# Reshaping a minibinder against a Burkholderiaceae attachment protein

The target is the Burkholderiaceae "protein required for attachment to host cells", or possibly one domain of it: MVEVTWLVVADGGRARVFRMPGLTLDLQEVEVLVNDEYTGTVLTEKDREKFAKRVATYLDEGRLHQLYNRLRLAMESKFLGMVRSNLSEEARRMIFEQISEDLLPLSTQEIQARLRK

The starting design is a 90-residue minibinder: VNVDELDWELLLNGTLRQTRRALRRFHERNGIDVAEMAWQVKLRMFKVVRADRAAGEKVTDKHIERVVRNRNAAFESIARDAEAKARRNQ

Computed backbone of the complex, before any changes:
């Protein structure tokens, strides 16, 4: 099976999902998920938990469609825990790296440079 | 229950032999990565299914037929575009 990695960069308001095509580390954006409550109010913890579940559901569906077999997650540790707790066992087993940092302020190119190591 | 999971495996793999044969011929003529083309088709199908689910579509024989048609059309479209590009570069 060809190795396909998805990178998820997220916080409680937004999640950017990328494919890392392997040879070049060029990130290809697959999807952007936006928390419906983000547009005009301070996000509550309940709003963040709902969004974490929505992110986890997206990742579970992507696994079922065989769109990745490895996951890299980059998000603040509390939100990361919420996402992990809502993932299926199968998707959790695909996580090979967790970066407990909010990388959303970075451009795509800055994220690529950060992950070259 | 894993009925939905079985349906997805069936949809993704059920016609892949015919599609792999066509993609292999295309790769031999144009040098395009068969695995990349297959991934792009899977992504397109993923988005179609998510949109159908959000619209409340039920899993029926018609829905399955539509999904299979979209997959086959996506393979043909990607192959056609890559072939045209290869001809321009000659």
């Amino acid at each position: 099976m060809v190795e396909v990695t998805w990178l998820v960069v997220a916080d409680g308001g937004r999640a950017r999902v990328f494919r890392m095509p392997g040879l070049t580390l060029d990130l290809q954006e697959v999807e952007v998920l936006v928390n419906d409550e983000y547009t005009g109010t301070v996000l509550t913890e309940k709003d963040r938990e709902k969004f974490a579940k929505r992110v986890a559901t997206y990742l579970d569906e992507g696994r079922l469609h065989q769109l990745y077999n490895r996951l890299r997650l980059a998000m603040e540790s509390k939100f990361l825990g919420m996402v992990r707790s809502n993932l299926s066992e199968e998707a959790r087993r695909m996580i090979f790296e967790q970066i407990s940092e909010d990388l959303l302020p970075l451009s795509t190119q800055e994220i690529q440079a950060r992950l070259r190591k | 229950v894993n009925v939905d999971e079985l349906d997805w495996e069936l949809l993704l793999n059920g016609t892949l032999r015919q599609t792999r044969r066509a993609l292999r011929r295309f790769h031999e003529r144009n040098g395009i990565d068969v695995a990349e083309m297959a991934w792009q088709v899977k992504l397109r199908m993923f988005k179609v299914v998510r949109a159908d689910r959000a619209a409340g579509e039920k899993v029926t024989d018609k829905h399955i037929e539509r999904v299979v048609r979209n997959r086959n059309a996506a393979f043909e479209s990607i192959a056609r575009d890559a072939e045209a590009k290869a001809r321009r570069n000659q």

The site combines a target helix (Tyr58, Glu61, Gly62, His65), the following loop (Gln66, Leu67) and nearby strands (Val4, Arg19, Val30). The binder meets it mainly with its third helix, where Trp39 lies against the strands, Leu43 against the loop and Phe46 against the target helix. Binder Glu36 pairs with target Arg19, while binder Arg50 and Arg53 pair with target Glu61.

All structures and outcomes here are computed, with no experiment behind them. In each round, a script swaps binder residues in the best design so far, and only improvements are carried forward.

## Round 1: Lys42Thr, Met45Leu and Arg53Trp

Lys42 hydrogen-bonds to the backbone of target Gln66, Arg53 forms a salt bridge with target Glu61, and Met45 has no steady partner. Do these swaps weaken the binder?

Yes, predicted binding is far weaker, and the variant cannot be placed reliably. Losing both polar links is a plausible cause, though the swaps cannot be judged separately.

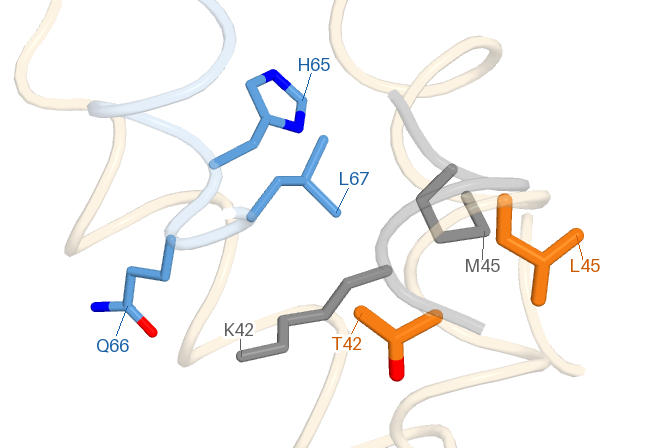
Lys42Thr and Met45Leu, laid onto the earlier pose near target His65, Gln66 and Leu67, with old side chains gray, new ones orange and target residues blue. Dashes in these pictures mark polar contacts in a single prediction; the text follows the consensus of the predictions, so the two can differ.

## Round 2: Arg29Ala, Trp39Tyr and Ser77Glu

Trp39 rests against target Val4, Arg19, Val30 and Leu67 and hydrogen-bonds to the Leu67 backbone. The other two lack steady contacts. Does binding rise?

Yes, predicted binding rises sharply, and all three swaps carry forward. The smaller Tyr39 keeps only target Arg19, and the binder shifts. Phe46 reaches target Trp6, while Asp61 and Ile64 on the binder's fourth helix meet target Leu64. Binder Leu12 leaves target His65, and the Glu36 salt bridge and Lys42 hydrogen bond disappear. Engaging the fourth helix may outweigh those losses, but no single swap can be credited.

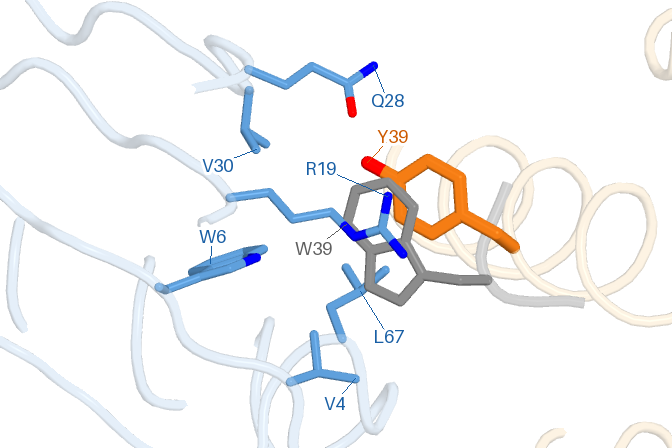
Trp39Tyr with target Val4, Trp6, Arg19, Gln28, Val30 and Leu67.

## Round 3: Met45Leu, Glu65Val and Arg71Gly

Met45 grazes target His65, Arg71 hydrogen-bonds to that residue's backbone, and Glu65 leans on target Leu64. What is your verdict?

Unfavourable: modelled binding drops steeply. None of the replacements holds a contact, and the binder moves, pulling Phe46 off target Trp6 and Asp61 and Ile64 off target Leu64. New contacts from binder Trp8, Glu36 and Tyr39 apparently cannot compensate.

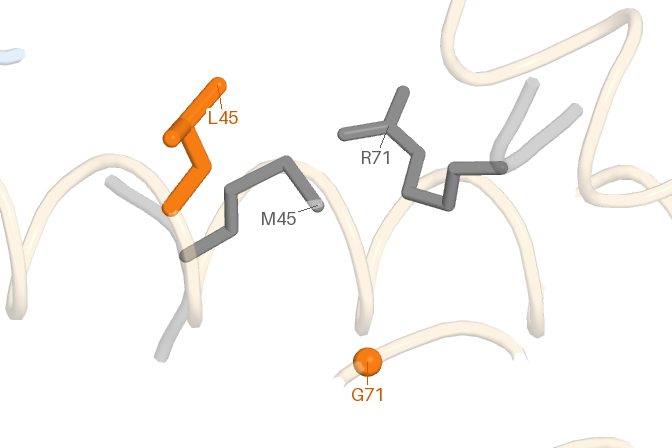
Arg71Gly and Met45Leu, with the old binder laid onto the new pose and no target residue near enough to draw.

## Round 4: Glu65Lys

This swap reverses the charge of a side chain resting on target Leu64. Would you keep it or drop it?

Drop it, as predicted binding suffers badly. Lys65 finds no steady partner and the pose changes. Binder Glu36 and Tyr39 gain contacts on the strands, but Phe46, Val49 and Asp61 lose target Trp6, His65 and Leu64, respectively. Glutamate seems to help seat the fourth helix, although a contact with leucine does not explain a charge preference.

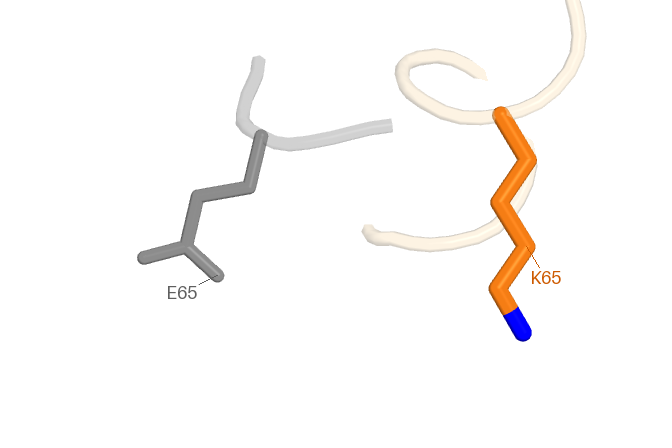
Glu65Lys, with the old binder laid onto the new pose and no target residue within drawing range.

## Round 5: Gly31Pro

Gly31 sits in a binder loop with no lasting target contact. Does proline make the binder weaker?

No, computed binding is about the same, and glycine stays. Pro31 also has no partner, and the loop appears to tolerate its stiffer backbone.

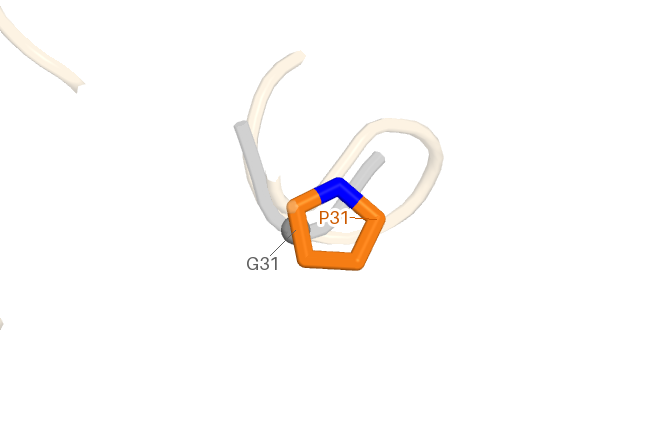
Gly31Pro, with no target residue close enough to show.

## Round 6: Arg50Phe

Arg50 lies against target Tyr58 and pairs with target Glu61. Does an aromatic ring here raise binding?

No, predicted binding falls. Phe50 touches target Thr57, Tyr58 and Glu61, and binder Lys47 gains polar links to target Val30 and Glu31. Arginine probably fits better because it offers both a surface for the tyrosine and a charge for the glutamate.

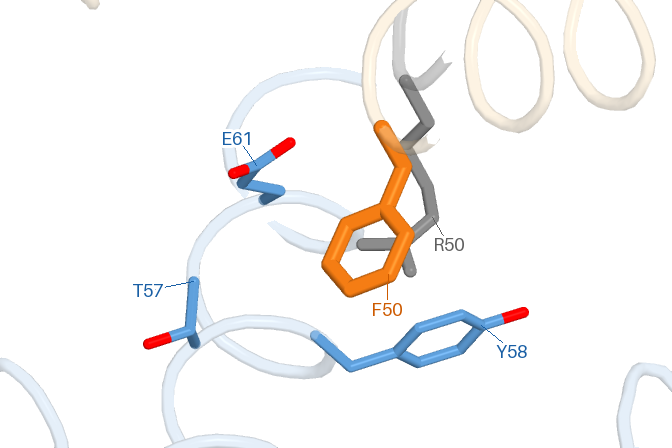
Arg50Phe with target Thr57, Tyr58 and Glu61.

## Round 7: Asn30Ser, Lys42Arg and Asn72Asp

Asn72 hydrogen-bonds to target Gln66, Lys42 brushes target His65, Gln66 and Leu67, and Asn30 has no steady contact. How would you judge this set?

Unfavourably, with a large fall in expected binding. Arg42 settles on target Leu67, but Asp72 loses the hydrogen bond. The binder shifts, gaining strand contacts through Glu36 and Tyr39 while Phe46 leaves target Trp6 and Asp61 and Ile64 leave target Leu64. Aspartate lacks asparagine's hydrogen-bond donor, which may contribute.

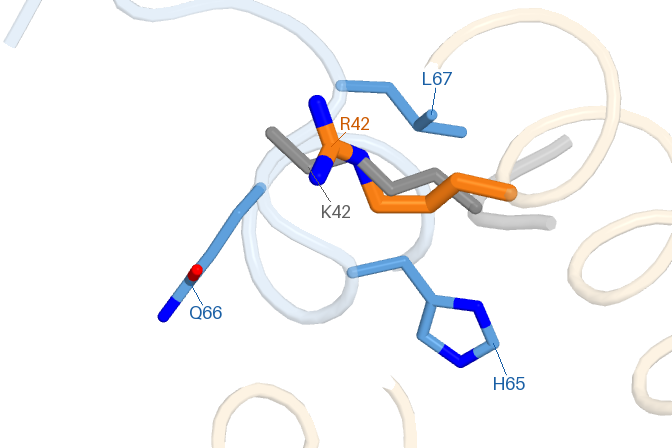
Lys42Arg with target His65, Gln66 and Leu67.

## Round 8: Val68Tyr

Val68, on the fourth helix, sits against target Gln66. Is tyrosine worth keeping here?

No, modelled binding is far worse. Tyr68 touches and hydrogen-bonds to target His65, and binder Glu36 and Tyr39 gain contacts. However, Phe46 loses target Trp6, Asp61 loses target Leu64, and the Arg53 salt bridge breaks. The ring may be too bulky to leave the surrounding interface intact.

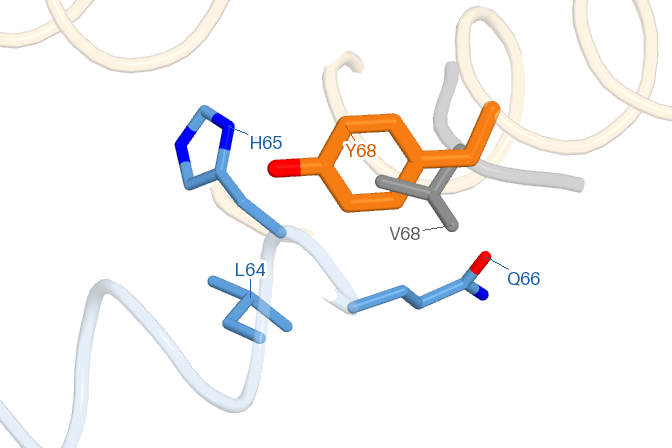
Val68Tyr with target Leu64, His65 and Gln66.

## Round 9: Glu65Phe

Glu65 touches target Leu64, a hydrophobic residue. Does a hydrophobic replacement weaken binding?

Yes, the prediction is much weaker. Phe65 makes no steady contact, and the binder moves much as in round 3, losing its hold on target Leu64. Matching greasy side chains seems to achieve little if the pose changes.

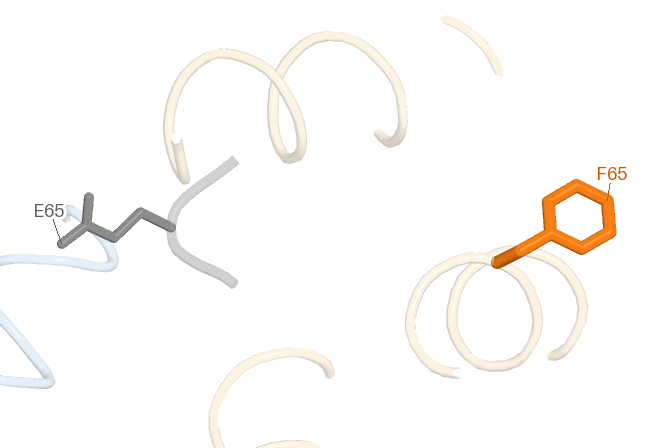
Glu65Phe, with the old binder laid onto the new pose and no target residue near enough to draw.

## Round 10: Arg71Gln

Arg71 reaches from the fourth helix to hydrogen-bond with the backbone of target His65. Does binding rise with a shorter, neutral side chain?

Yes, predicted binding rises, and this becomes the best design so far. Gln71 has no steady contact itself, but Glu36 pairs with target Arg19, and Tyr39 touches target Val4 and hydrogen-bonds to target Trp6. Several earlier variants gain these contacts while loosening their hold on target Leu64, whereas this one keeps both. Removing the arginine may let the binder settle against both sides of the site.

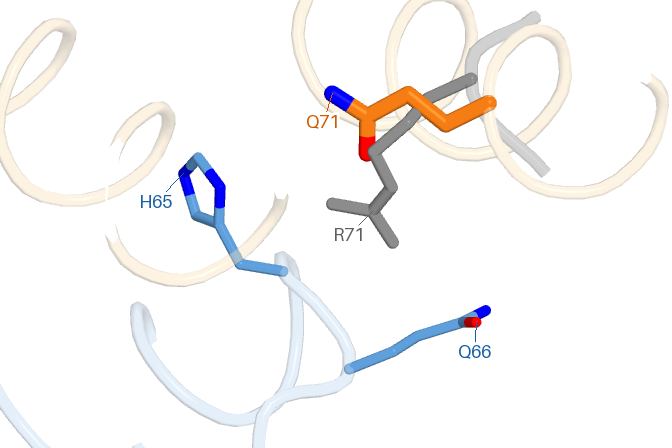
Arg71Gln with target His65 and Gln66.

## Round 11: Lys42Glu, Phe46Arg and Arg50Glu

Phe46 nestles among target Trp6, Tyr58, Glu61, Gly62, His65 and Leu67. Lys42 now hydrogen-bonds to target Gln66 and touches Leu67, while Arg50 holds target Tyr58 and Glu61. What verdict do these swaps earn?

Strongly unfavourable: predicted binding plunges and no reliable pose emerges. Putting a charge in a largely hydrophobic pocket, placing an acid beside target Glu61 and removing the lysine could all contribute.

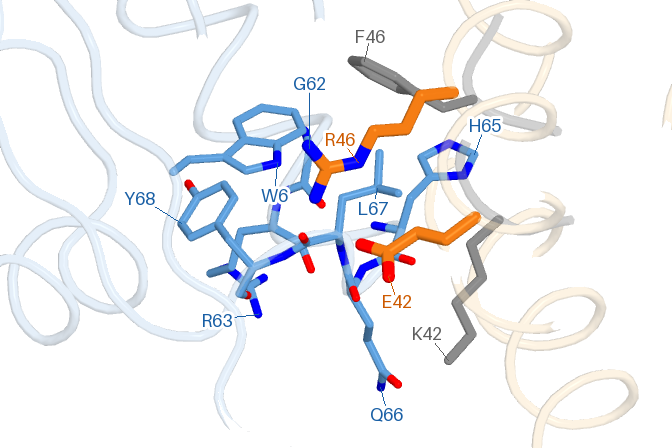
Phe46Arg and Lys42Glu, laid onto the earlier pose near target residues including Trp6, Gly62, His65, Gln66 and Leu67.

## Round 12: Glu36Gln, Arg50Val and Asp61Ala

Glu36 pairs with target Arg19, Arg50 engages target Tyr58 and Glu61, and Asp61 touches target Leu64. Keep or drop?

Drop it, because computed binding declines. Ala61 still reaches target Leu64, but Gln36 and Val50 lose their partners. The missing salt bridges are the likely cost, despite a new one between binder Lys47 and target Glu31.

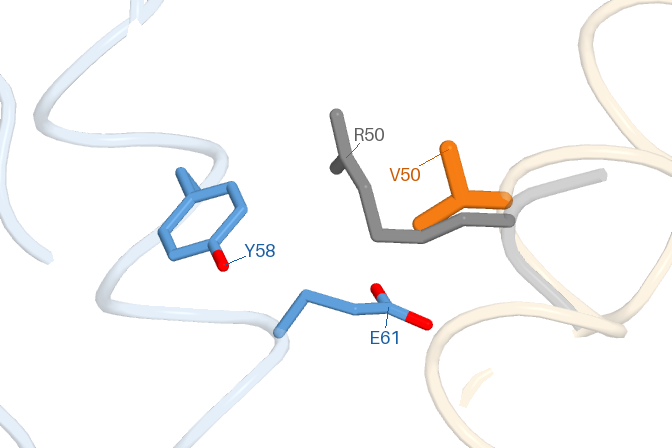
Arg50Val with target Tyr58 and Glu61.

## Round 13: Glu36Pro, Arg50Val and Ile64Trp

The same salt-bridging residues change, this time with Ile64, which lies against target Leu64 and His65. Is the result a weaker binder?

Yes, far weaker in the model. Pro36 and Trp64 lack steady contacts, and Val50 only skims target Tyr58 and Glu61. Binder Asp61, Glu65 and Val68 also lose contacts, although Tyr39 and Lys47 gain hydrogen bonds to the target backbone. Tryptophan may push the fourth helix away, and proline may strain the third.

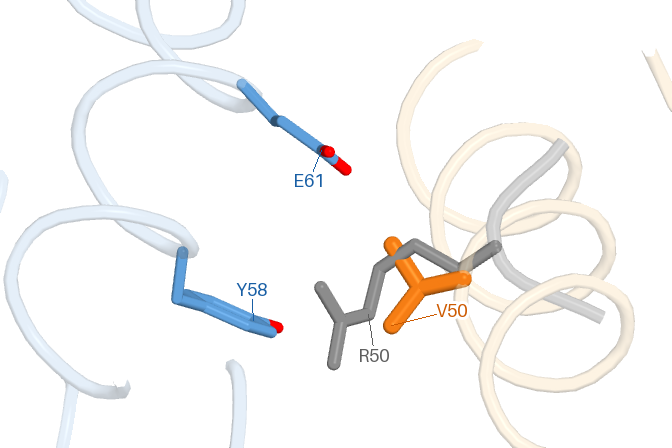
Arg50Val beside target Tyr58 and Glu61.

## Round 14: Glu36Gln, Lys42Gln and Met45Gln

Glu36 pairs with target Arg19, Lys42 holds target Gln66 and Leu67, and Met45 grazes target His65. Do glutamines raise binding?

No, predicted binding falls a long way. Gln45 touches and hydrogen-bonds to target His65, but Gln36 loses the salt bridge and Gln42 only brushes the site. Tyr39 also lets go of target Val4 and Trp6. These losses seem to outweigh the new bond.

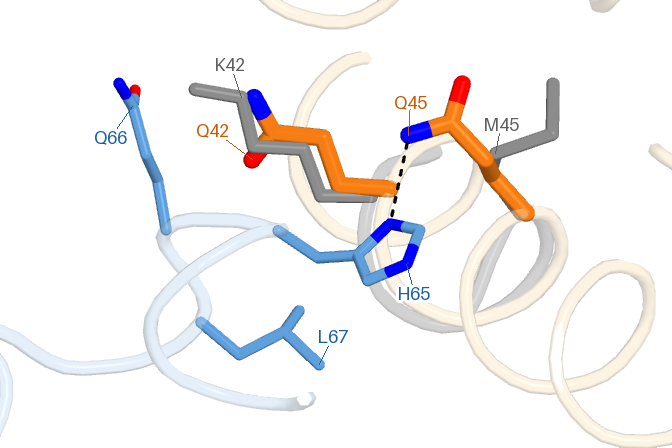
Lys42Gln and Met45Gln with target His65, Gln66 and Leu67.

## Round 15: Arg53Lys

Arg53 forms a salt bridge with target Glu61, and lysine carries the same charge. What is the verdict?

Unfavourable, with much lower modelled binding. Lys53 keeps the bridge, and binder Tyr39, Lys42 and Lys47 even gain hydrogen bonds to the target backbone. The contacts do not explain this result.

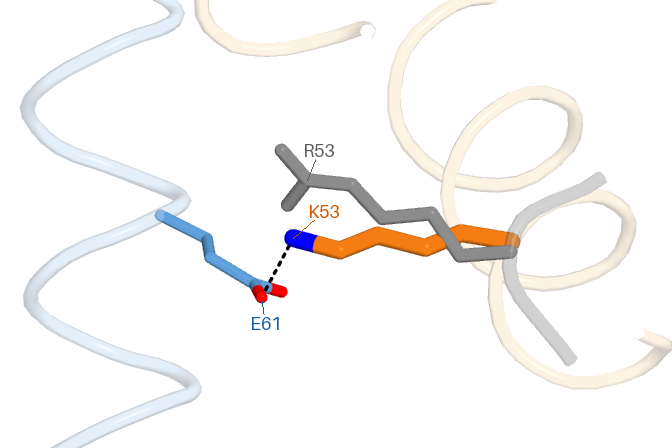
Arg53Lys with target Glu61.

## Round 16: Val49Leu, Val68Thr and Asn72Asp

Both valines touch target His65. Val68 also meets target Gln66, the hydrogen-bond partner of binder Asn72. Would you keep this variant?

No, expected binding suffers heavily. Leu49 hardly reaches target His65, and Thr68 and Asp72 have no steady contacts. These modest changes together appear to loosen the fit where the target helix turns into its loop.

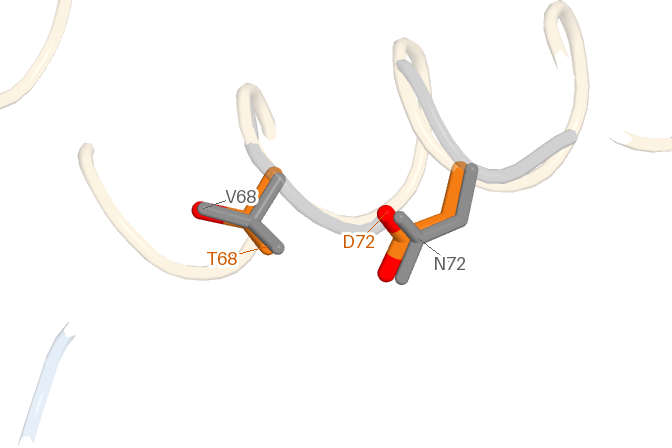
Val68Thr and Asn72Asp, with the old binder laid onto the new pose and no target residue close enough to show.

## Round 17: Val68Ile

Val68 rests on target His65 and Gln66. Does an extra carbon weaken binding?

No, predicted binding is essentially unchanged, and valine stays. Ile68 keeps the same partners, suggesting room for a slightly larger branched side chain.

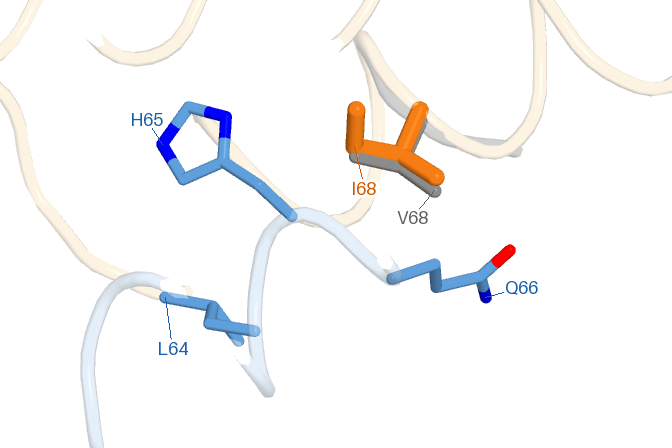
Val68Ile with target Leu64, His65 and Gln66.

## Round 18: Tyr39Trp, Lys42Ser and Phe46Leu

Tyr39 touches target Val4, Arg19 and Leu67 and hydrogen-bonds to target Trp6. Lys42 holds the target loop, and Phe46 fills the pocket beside it. Does binding rise?

No, computed binding falls steeply, with no dependable placement on the target. The starting design docks with Trp39, so suspicion leans toward the smaller residues at 42 and 46, but neither is tested alone.

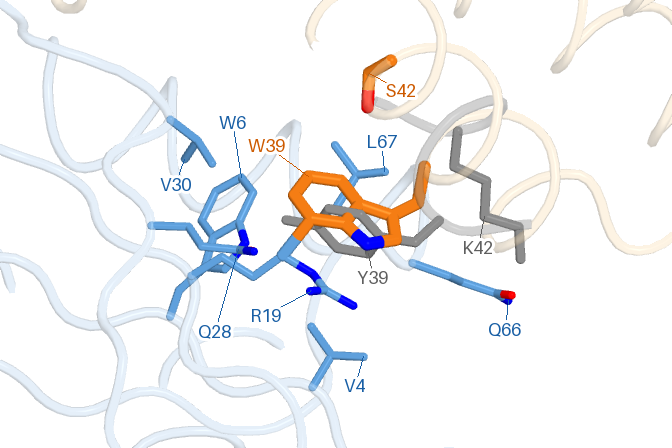
Tyr39Trp and Lys42Ser with target residues including Val4, Trp6, Arg19, Gln66 and Leu67.

## Round 19: Ile64Val

Ile64 lies against target Leu64 and His65. How would you rate trimming it by a carbon?

Neutral: predicted binding is roughly flat, and isoleucine stays. Val64 reaches the same residues, so the extra carbon seems dispensable.

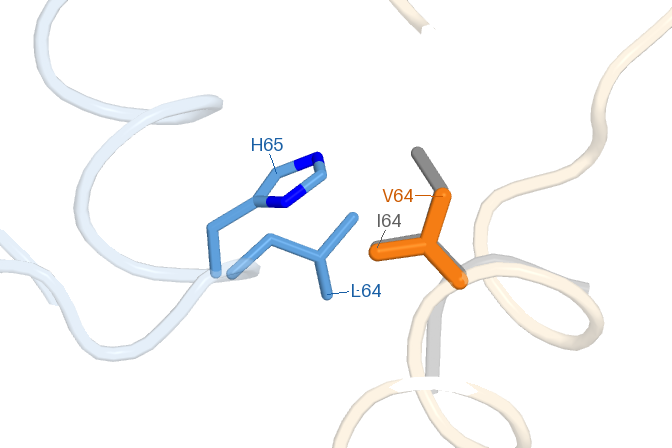
Ile64Val with target Leu64 and His65.

## The resulting design

The best design overall comes from round 10. It carries Arg29Ala, Trp39Tyr, Arg71Gln and Ser77Glu, has a confidently modelled interface, and is predicted to bind far better than the start.

Its sequence is: VNVDELDWELLLNGTLRQTRRALRRFHEANGIDVAEMAYQVKLRMFKVVRADRAAGEKVTDKHIERVVRNQNAAFEEIARDAEAKARRNQ

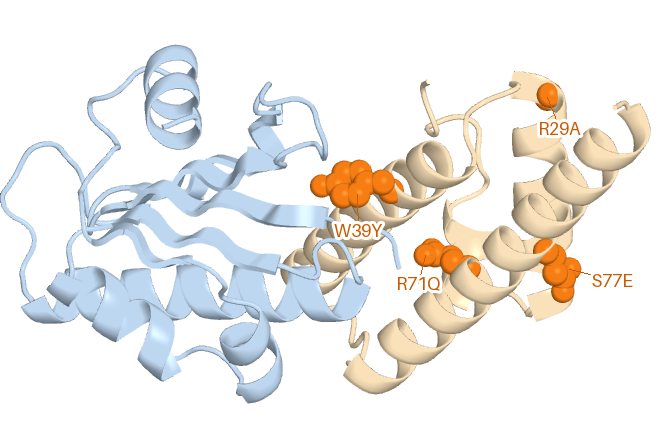
The final complex, with the target pale blue, the binder pale orange and side chains that differ from the start as orange spheres.

## What this target wants from a binder

The predictions favor two helices that hold the target's strands, helix and loop at once. On the binder's third helix, aromatic Phe46 fills the central pocket, flanked by hydrophobic Leu43 and Val49, while Tyr39 offers a ring to the strands and a hydrogen bond to target Trp6. Charged residues surround them: Glu36 for target Arg19, Lys42 for target Gln66, and arginines at 50 and 53 for target Glu61.

On the fourth helix, the predictions favor valine or isoleucine at 64 and 68, against target Leu64, His65 and Gln66. Binder Asp61 and Glu65 also rest on target Leu64, and Asn72 hydrogen-bonds to target Gln66. At binder position 71, glutamine is preferred to arginine even without a contact of its own.

The single swaps to avoid are phenylalanine at 50, lysine at 53, lysine or phenylalanine at 65, and tyrosine at 68. Replacing Glu36, Lys42, Phe46 or Asn72, or putting tryptophan at 64, also looks risky, though that evidence comes only from combined swaps. Above all, the predictions favor keeping the fourth helix seated on target Leu64, since every variant that loosens it fares far worse, whatever it gains elsewhere.